Interviewer: The target is allantoinase from Acidobacteriota, with this sequence: MARYTLVYGVRLIPEGTLRRVDDATLHLADGSTAGLTLHTFDGTIPQLRRSLDRSLDAFFDLLPGADRDDVETFGE

The starting binder is: SKYSFRKVPPGNILVLNMPLYEEDSDEPIPIGPIFMSDDGRPVEAFIPVSDDYTLIADYLDKDGNLMAILEDKDGNEITVPFEELLRIILEARQ

The two are predicted to dock like this:
């Protein structure tokens, strides 16, 4: 099984404030920067998917006002 | 025929960066960054991942699975799981 390293960072920012992203650095429209806290996972693709899914679940569970919702979308 | 998403607080976007490295490489596989809007729709990124496919967007489905929307040369959209996206990218890179 091929092994990979996944570096993961996630952050919530106000809409319209992001100019660009460089790895772990967010360059904001006002010229300032903000950082992503990075996590590193090693493993096979199925292992990395599980680690990523758990990390995203934990992140969303901590957000104020976060919910899961269904949205009519593309296709069908 | 629907996707579901985790809702972010109104007026915000989520910035997700997840570079992936092969074991013996310090060059990342080009997957990110990914943006998710406050209305739950994937933010389109339009990242070329091979000669045959452009990554339109990534999103989390209702079960929490990371999915990718790809566009082929003919303009057809396909939705694939993260593992298949990786397979497509790796085949294109040899």
């Amino acid at each position: 099984m091929a092994r990979y390293t996944l570096v993961y960072g996630v952050r919530l920012i106000p809409e319209g404030t992001l100019r660009r992203v460089d790895d772990a650095t967010l360059h904001l429209a006002d010229g300032s920067t903000a950082g992503l806290t990075l996590h590193t996972f090693d493993g096979t693709i199925p292992q990395l998917r599980r680690s990523l899914d758990r990390s995203l679940d934990a992140f969303f569970d901590l957000l104020p006002g976060a919910d899961r919702d269904d949205v009519e979308t593309f296709g069908e | 025929s629907k996707y579901s998403f985790r809702k972010v607080p109104p007026g915000n976007i989520l910035v997700l960066n997840m570079p992936l490295y092969e074991e013996d490489s310090d060059e990342p596989i080009p997957i990110g960054p990914i943006f998710m809007s406050d209305d739950g729709r994937p933010v389109e990124a339009f990242i070329p991942v091979s000669d045959d496919y452009t990554l339109i967007a990534d999103y989390l489905d209702k079960d929490g699975n990371l999915m990718a929307i790809l566009e082929d040369k003919d303009g057809n959209e396909i939705t694939v799981p993260f593992e298949e996206l990786l397979r497509i990218i790796l085949e294109a890179r040899q």

Designer: Every structure and outcome here reflects how a prediction model sees the interface, and none is a laboratory measurement.

Interviewer: The first step is L60E, in the binder's fourth strand. What happens?

Designer: It is expected to hurt, so the starting design remains the reference, our best so far. The leucine rests against target L56 and F60, while the glutamate variant cannot be placed with confidence. A negative charge probably suits that hydrophobic patch poorly.

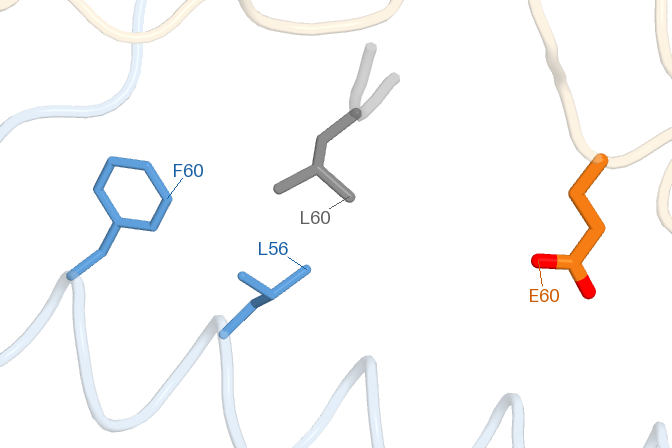
L60E laid onto the earlier pose near target L56 and F60, with the old side chain gray, the new one orange and target residues blue. Throughout, dashed lines are the polar contacts of just the one model drawn; the text goes by what most predictions agree on, which may be fewer bonds.

Interviewer: What about P19Y/S37K, in the first strand and a loop?

Designer: Computed binding goes up, and both replacements enter the reference. Tyrosine keeps proline's backbone hydrogen bond to target V7 and adds packing and a hydrogen bond with target D23. Binder K37 only grazes target E15, where serine had no steady contact. The tyrosine looks the likelier contributor, but neither replacement is tested alone.

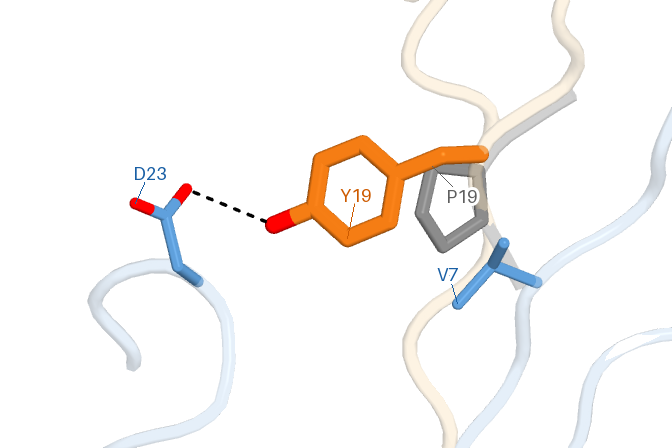
P19Y with target V7 and D23.

Interviewer: How does L60F fare in the fourth strand?

Designer: It is expected to enhance affinity greatly, and it is carried forward. Like leucine, the phenylalanine lies against target L56 and F60, but its larger aromatic surface plausibly covers them better. Binder R6 also gains contact with target L56 and a hydrogen bond to the backbone of target D53, though it loses a salt bridge to target D61.

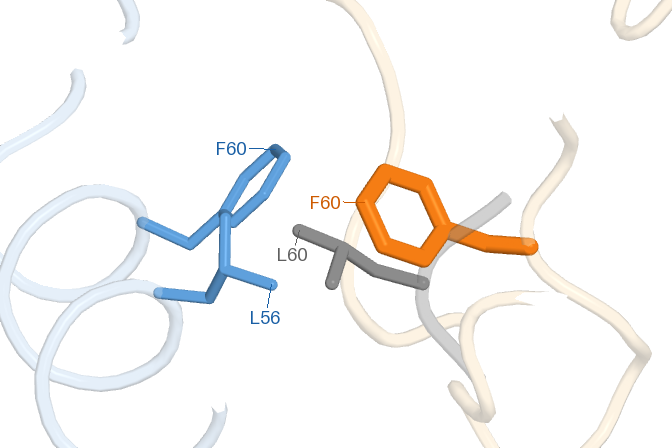
Binder L60F with target L56 and F60.

Interviewer: And I13V, in the first strand?

Designer: Computed binding is essentially unchanged, so the reference keeps isoleucine. Valine, one carbon smaller, touches target E15 instead of target I13, while the backbone hydrogen bond to target I13 survives. That bond may matter more than the choice between these similar side chains.

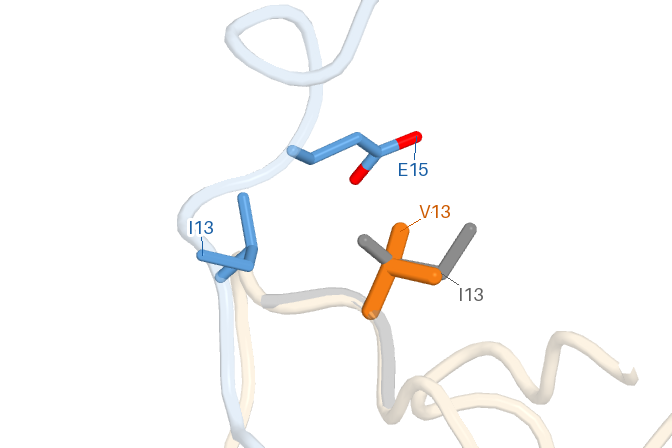
Binder I13V with target I13 and E15.

Interviewer: What comes of F60R/L86Y, in the fourth strand and the helix?

Designer: This is expected to be a much weaker binder, and it is dropped. Arginine gives up the packing against target L56 and F60 for a salt bridge with target D53. In the helix, leucine touches target I45 and L48, whereas tyrosine reaches only I45. The new charge pair apparently cannot repay the lost hydrophobic contact, although either replacement could be responsible.

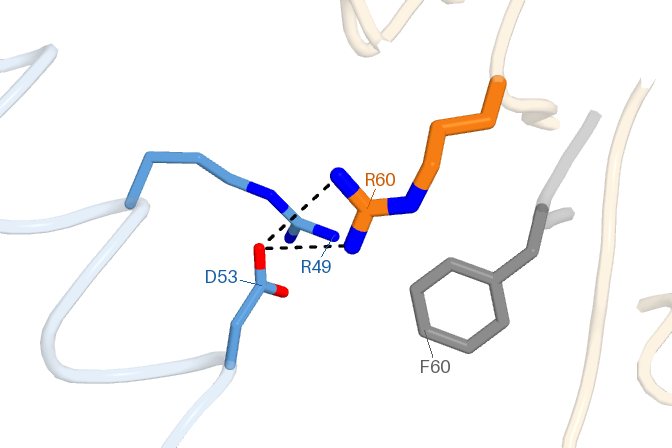
F60R with target R49 and D53, the old binder laid onto the new pose.

Interviewer: The next step is E23R/I31S, both in loops. How does it compare?

Designer: It is computed to be highly unfavorable, so neither stays. Binder E23 lies against target R3 and shares a backbone hydrogen bond with it, while binder I31 brushes target L6. Placing arginine beside arginine could cause repulsion, but the variant has no reliable pose to support an explanation.

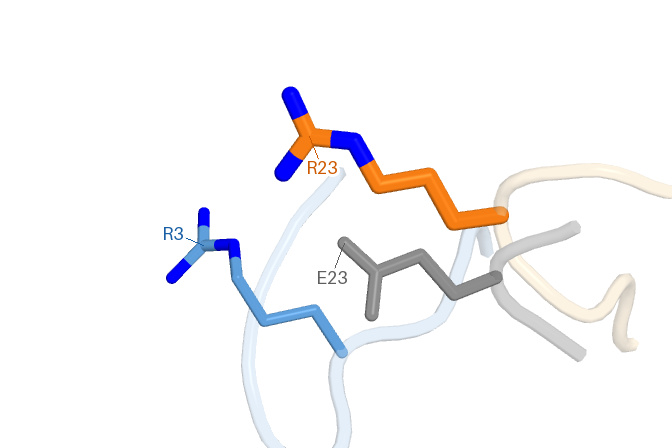
E23R with target R3.

Interviewer: What does L14P do in the first strand?

Designer: Computed binding goes down sharply, and leucine stays. It nestles among target V10, L12, F59 and F60, of which proline retains only L12 and F60. Binder R6 and F60 also lose touch with target L56. Proline has less reach and no backbone NH, so it probably both underfills this site and distorts the strand.

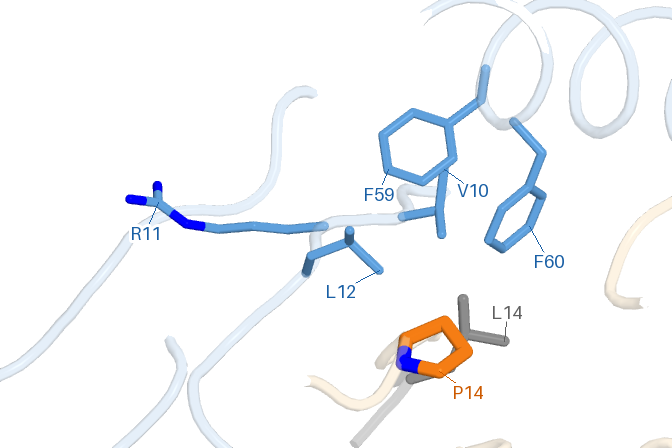
L14P with target V10, R11, L12, F59 and F60.

Interviewer: And N17W/K37A, in that strand and a loop?

Designer: The pair is expected to reduce affinity and is set aside. Tryptophan preserves the backbone bond to target G9 and spreads over target V21, D23, A24 and L36, but loses asparagine's hydrogen bond to the D23 backbone. Alanine removes a faint contact with target E15. Those polar contacts may be worth more than the added bulk.

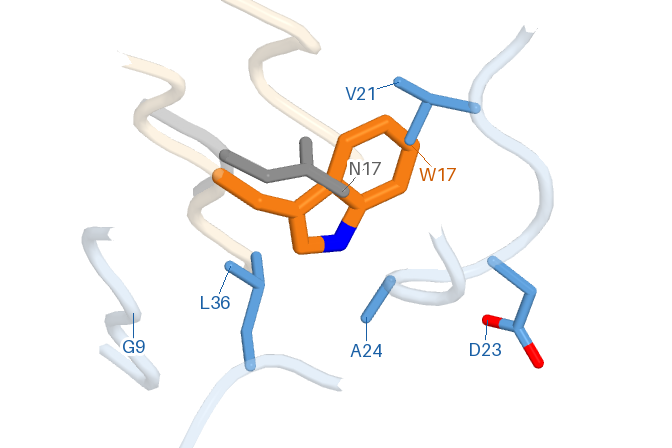
N17W with target G9, V21, D23, A24 and L36.

Interviewer: How about N12M, at the start of the first strand?

Designer: It is computed to be unfavorable, leaving the reference as it is. Asparagine touches target L12, and methionine extends to target I13 and P14 as well. However, binder L14 loses target F59, and binder L86 loses target L48. The local gain may come at the cost of fit elsewhere.

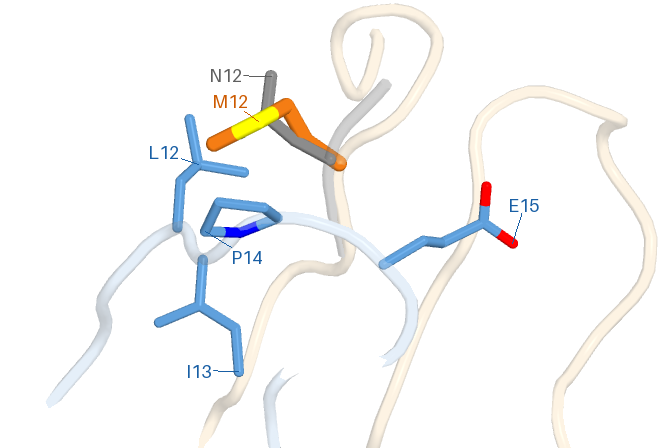
N12M with target L12, I13, P14 and E15.

Interviewer: Y3W/N12F/F60V/E83L spans a loop, two strands and the helix. What is the result?

Designer: It is expected to hurt badly, and none is kept. Tryptophan reaches target L56, D57 and F60, where tyrosine had no stable partner, and binder F12 adds target I13 and P14. But valine loses the ring's contacts with target L56 and F60, and L83 trades a salt bridge with target R49 for packing against target L52. The losses seem to dominate, though their shares cannot be separated.

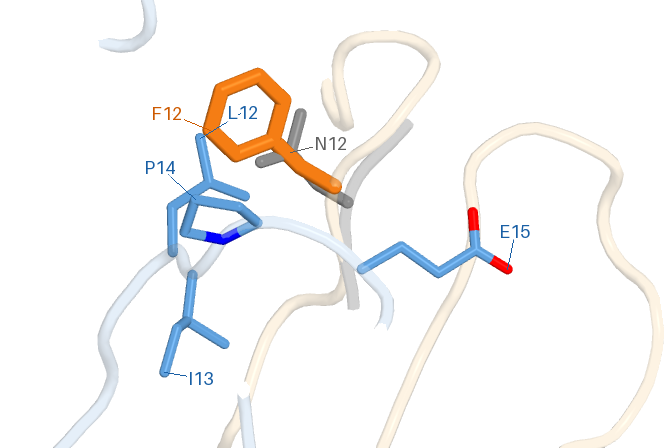
N12F with target L12, I13, P14 and E15.

Interviewer: What about K7S/V15Y/L20I/L90R, across a loop, the first strand and the helix?

Designer: Computed binding falls steeply, so the reference stands. Serine loses a glancing contact with target F60. Tyrosine keeps the backbone bond to target R11 and adds target L18, V21, L26 and L36, while I20 sits more firmly against target Y4 and L6. Arginine abandons leucine's contacts with target Y4 and I45. The whole binder shifts, suggesting that the new side chains fit the original arrangement poorly.

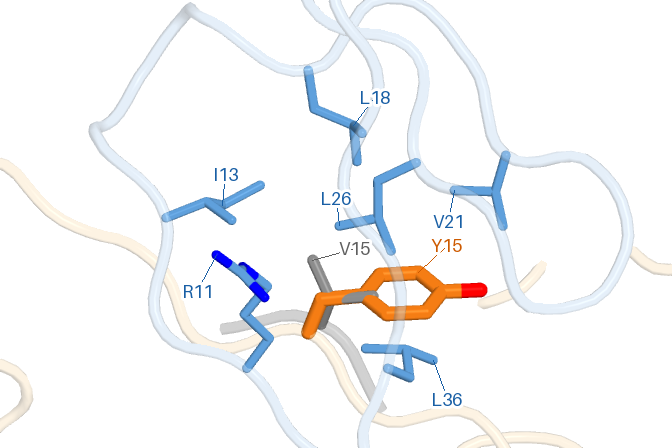
V15Y with target R11, I13, L18, V21, L26 and L36.

Interviewer: Where does E23Q/L66V, in a loop and the fifth strand, lead?

Designer: To what is expected to be a far weaker binder, which is discarded. Glutamine loses the backbone bond to target R3 and hardly meets that residue, perhaps because the attracting negative charge is gone. Binder position 66 merely swaps a light touch on target L52 for one on D53. Elsewhere, binder L14 loses target L12, so the cause need not be local.

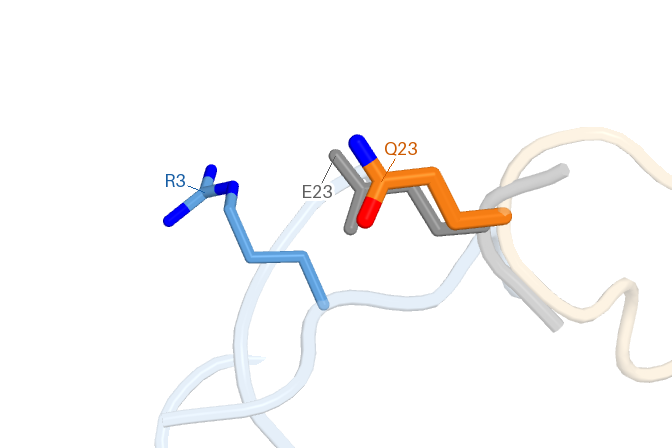
E23Q with target R3.

Interviewer: What happens with F60I alone, in the fourth strand?

Designer: It is expected to reduce affinity greatly, so phenylalanine remains. Isoleucine still meets target F60 but no longer reaches target L56. Since nothing else is replaced, this suggests that being hydrophobic is not enough here, and that the side chain needs the size and shape to span both residues.

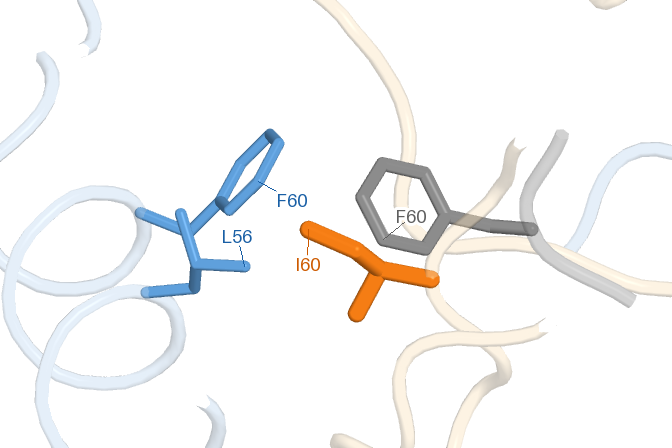
Binder F60I with target L56 and F60.

Interviewer: And P9F/F60M, pairing a loop replacement with that same strand position?

Designer: Together they are computed to be strongly unfavorable, and both are dropped. Proline touches target L12 and L63, while F9 touches target L12 and F60. Methionine, like isoleucine, misses target L56, and binder R6 loses its salt bridge to target D57. A flexible chain may substitute poorly for the ring, though P9F could also contribute.

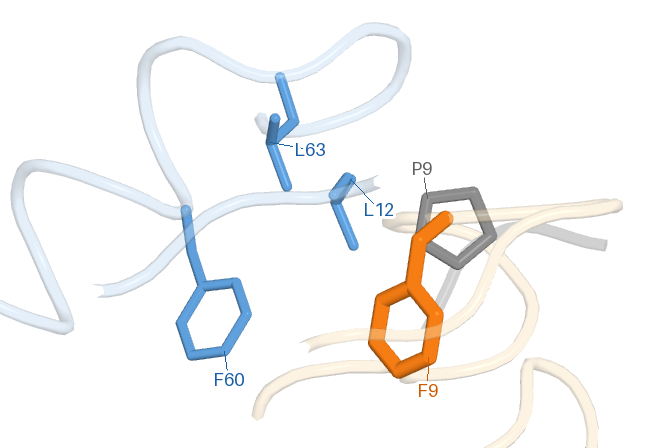
P9F with target L12, F60 and L63.

Interviewer: How does I13V/L66P do, in the first and fifth strands?

Designer: Computed binding drops a long way, and the reference holds. Valine again keeps its backbone bond and leans toward target E15. Proline meets target R49 instead of skimming target L52, and binder F60 loses contact with target F60. Because I13V alone is about neutral, L66P is the likely cause, perhaps by disturbing the binder's own sheet.

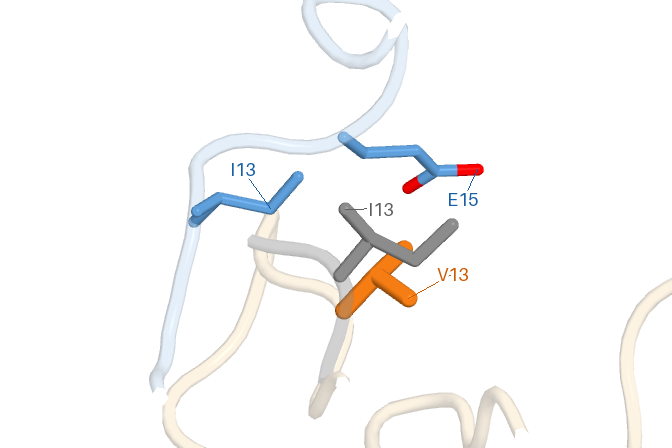
Binder I13V with target I13 and E15.

Interviewer: What about Y3R/F5L/M36I/D52N, with position 36 in the second strand and the others in loops?

Designer: This step is expected to help, and it becomes the reference. None of the old residues has a steady target contact, and among the new ones only binder R3 brushes target D67. Binder L20 also settles against target L6. These contacts do not really explain the gain. A less negative binder might suit the target's nearby acidic residues, but no single replacement can be credited.

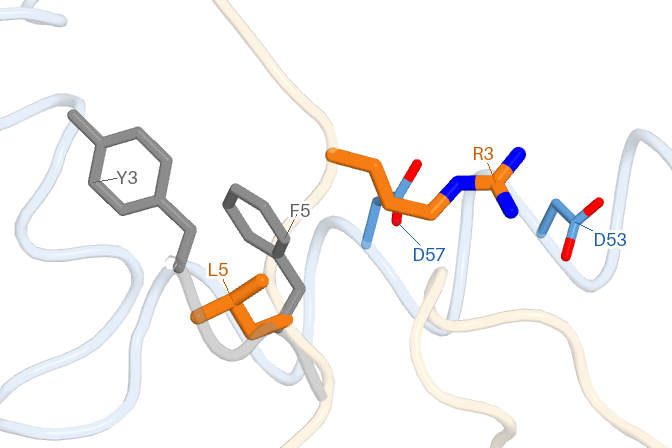
Y3R and F5L with target D53 and D57, the old binder laid onto the new pose.

Interviewer: And K2I/V15A/L20K/E23I, in loops and the first strand?

Designer: The set is expected to hurt severely and is not adopted. Alanine keeps the backbone bond to target R11, but lysine loses leucine's packing against target L6. Binder I2 gives up faint contacts with target D67 and D70, as does I23 with target R3 and Y4. Binder Y21 also loses its backbone bond to target T5, suggesting that this end of the strand loosens.

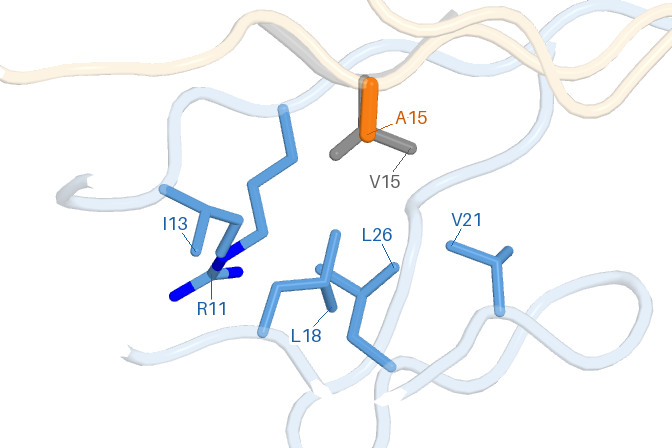
V15A with target R11, I13, L18, V21 and L26.

Interviewer: Which design is best overall?

Designer: The one carrying Y3R/F5L/P19Y/M36I/S37K/D52N/L60F. Its interface is confidently modelled, and it is expected to be a much stronger binder than the start.

Its sequence is: SKRSLRKVPPGNILVLNMYLYEEDSDEPIPIGPIFIKDDGRPVEAFIPVSDNYTLIADYFDKDGNLMAILEDKDGNEITVPFEELLRIILEARQ

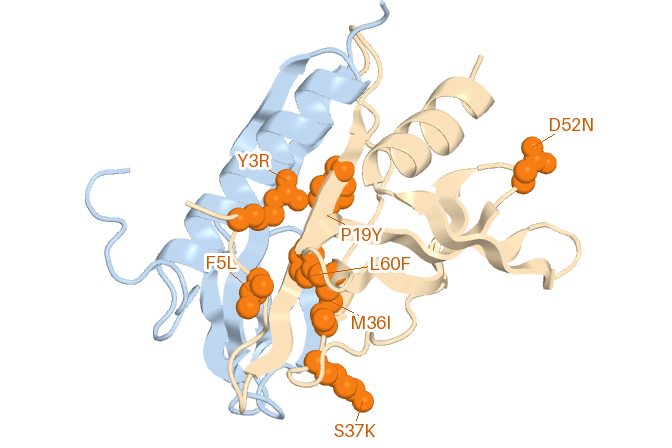
The final complex, with the target pale blue, the binder pale orange and side chains that differ from the start as orange spheres.

Interviewer: So what does this target want from a binder?

Designer: The predictions favor a strand paired with the target's own, with binder I13, V15, N17, Y19 and Y21 making backbone hydrogen bonds to target I13, R11, G9, V7 and T5, respectively. Between them, hydrophobic L14, L16, M18 and L20 cover target L6, Y8, V10 and L12, while binder N17 and Y19 offer polar groups to target D23.

The clearest preference is for phenylalanine at binder position 60, spanning target L56 and F60. Beside it, binder R6 supplies a positive charge for target D53 and D57. On the binder's helix, hydrophobic F82, L86 and L90 cover the patch around target I45, L48 and L52, and acidic E83 pairs with target R49.

The predictions disfavor charged or smaller side chains at binder position 60, proline at 14 and probably 66, and methionine at 12. Designs that put a charge at 20 or 90, or replace E23, also fare poorly, though always alongside other replacements. Overall, they favor preserving the strand pairing and hydrophobic contacts over adding bulk simply to touch more of the target.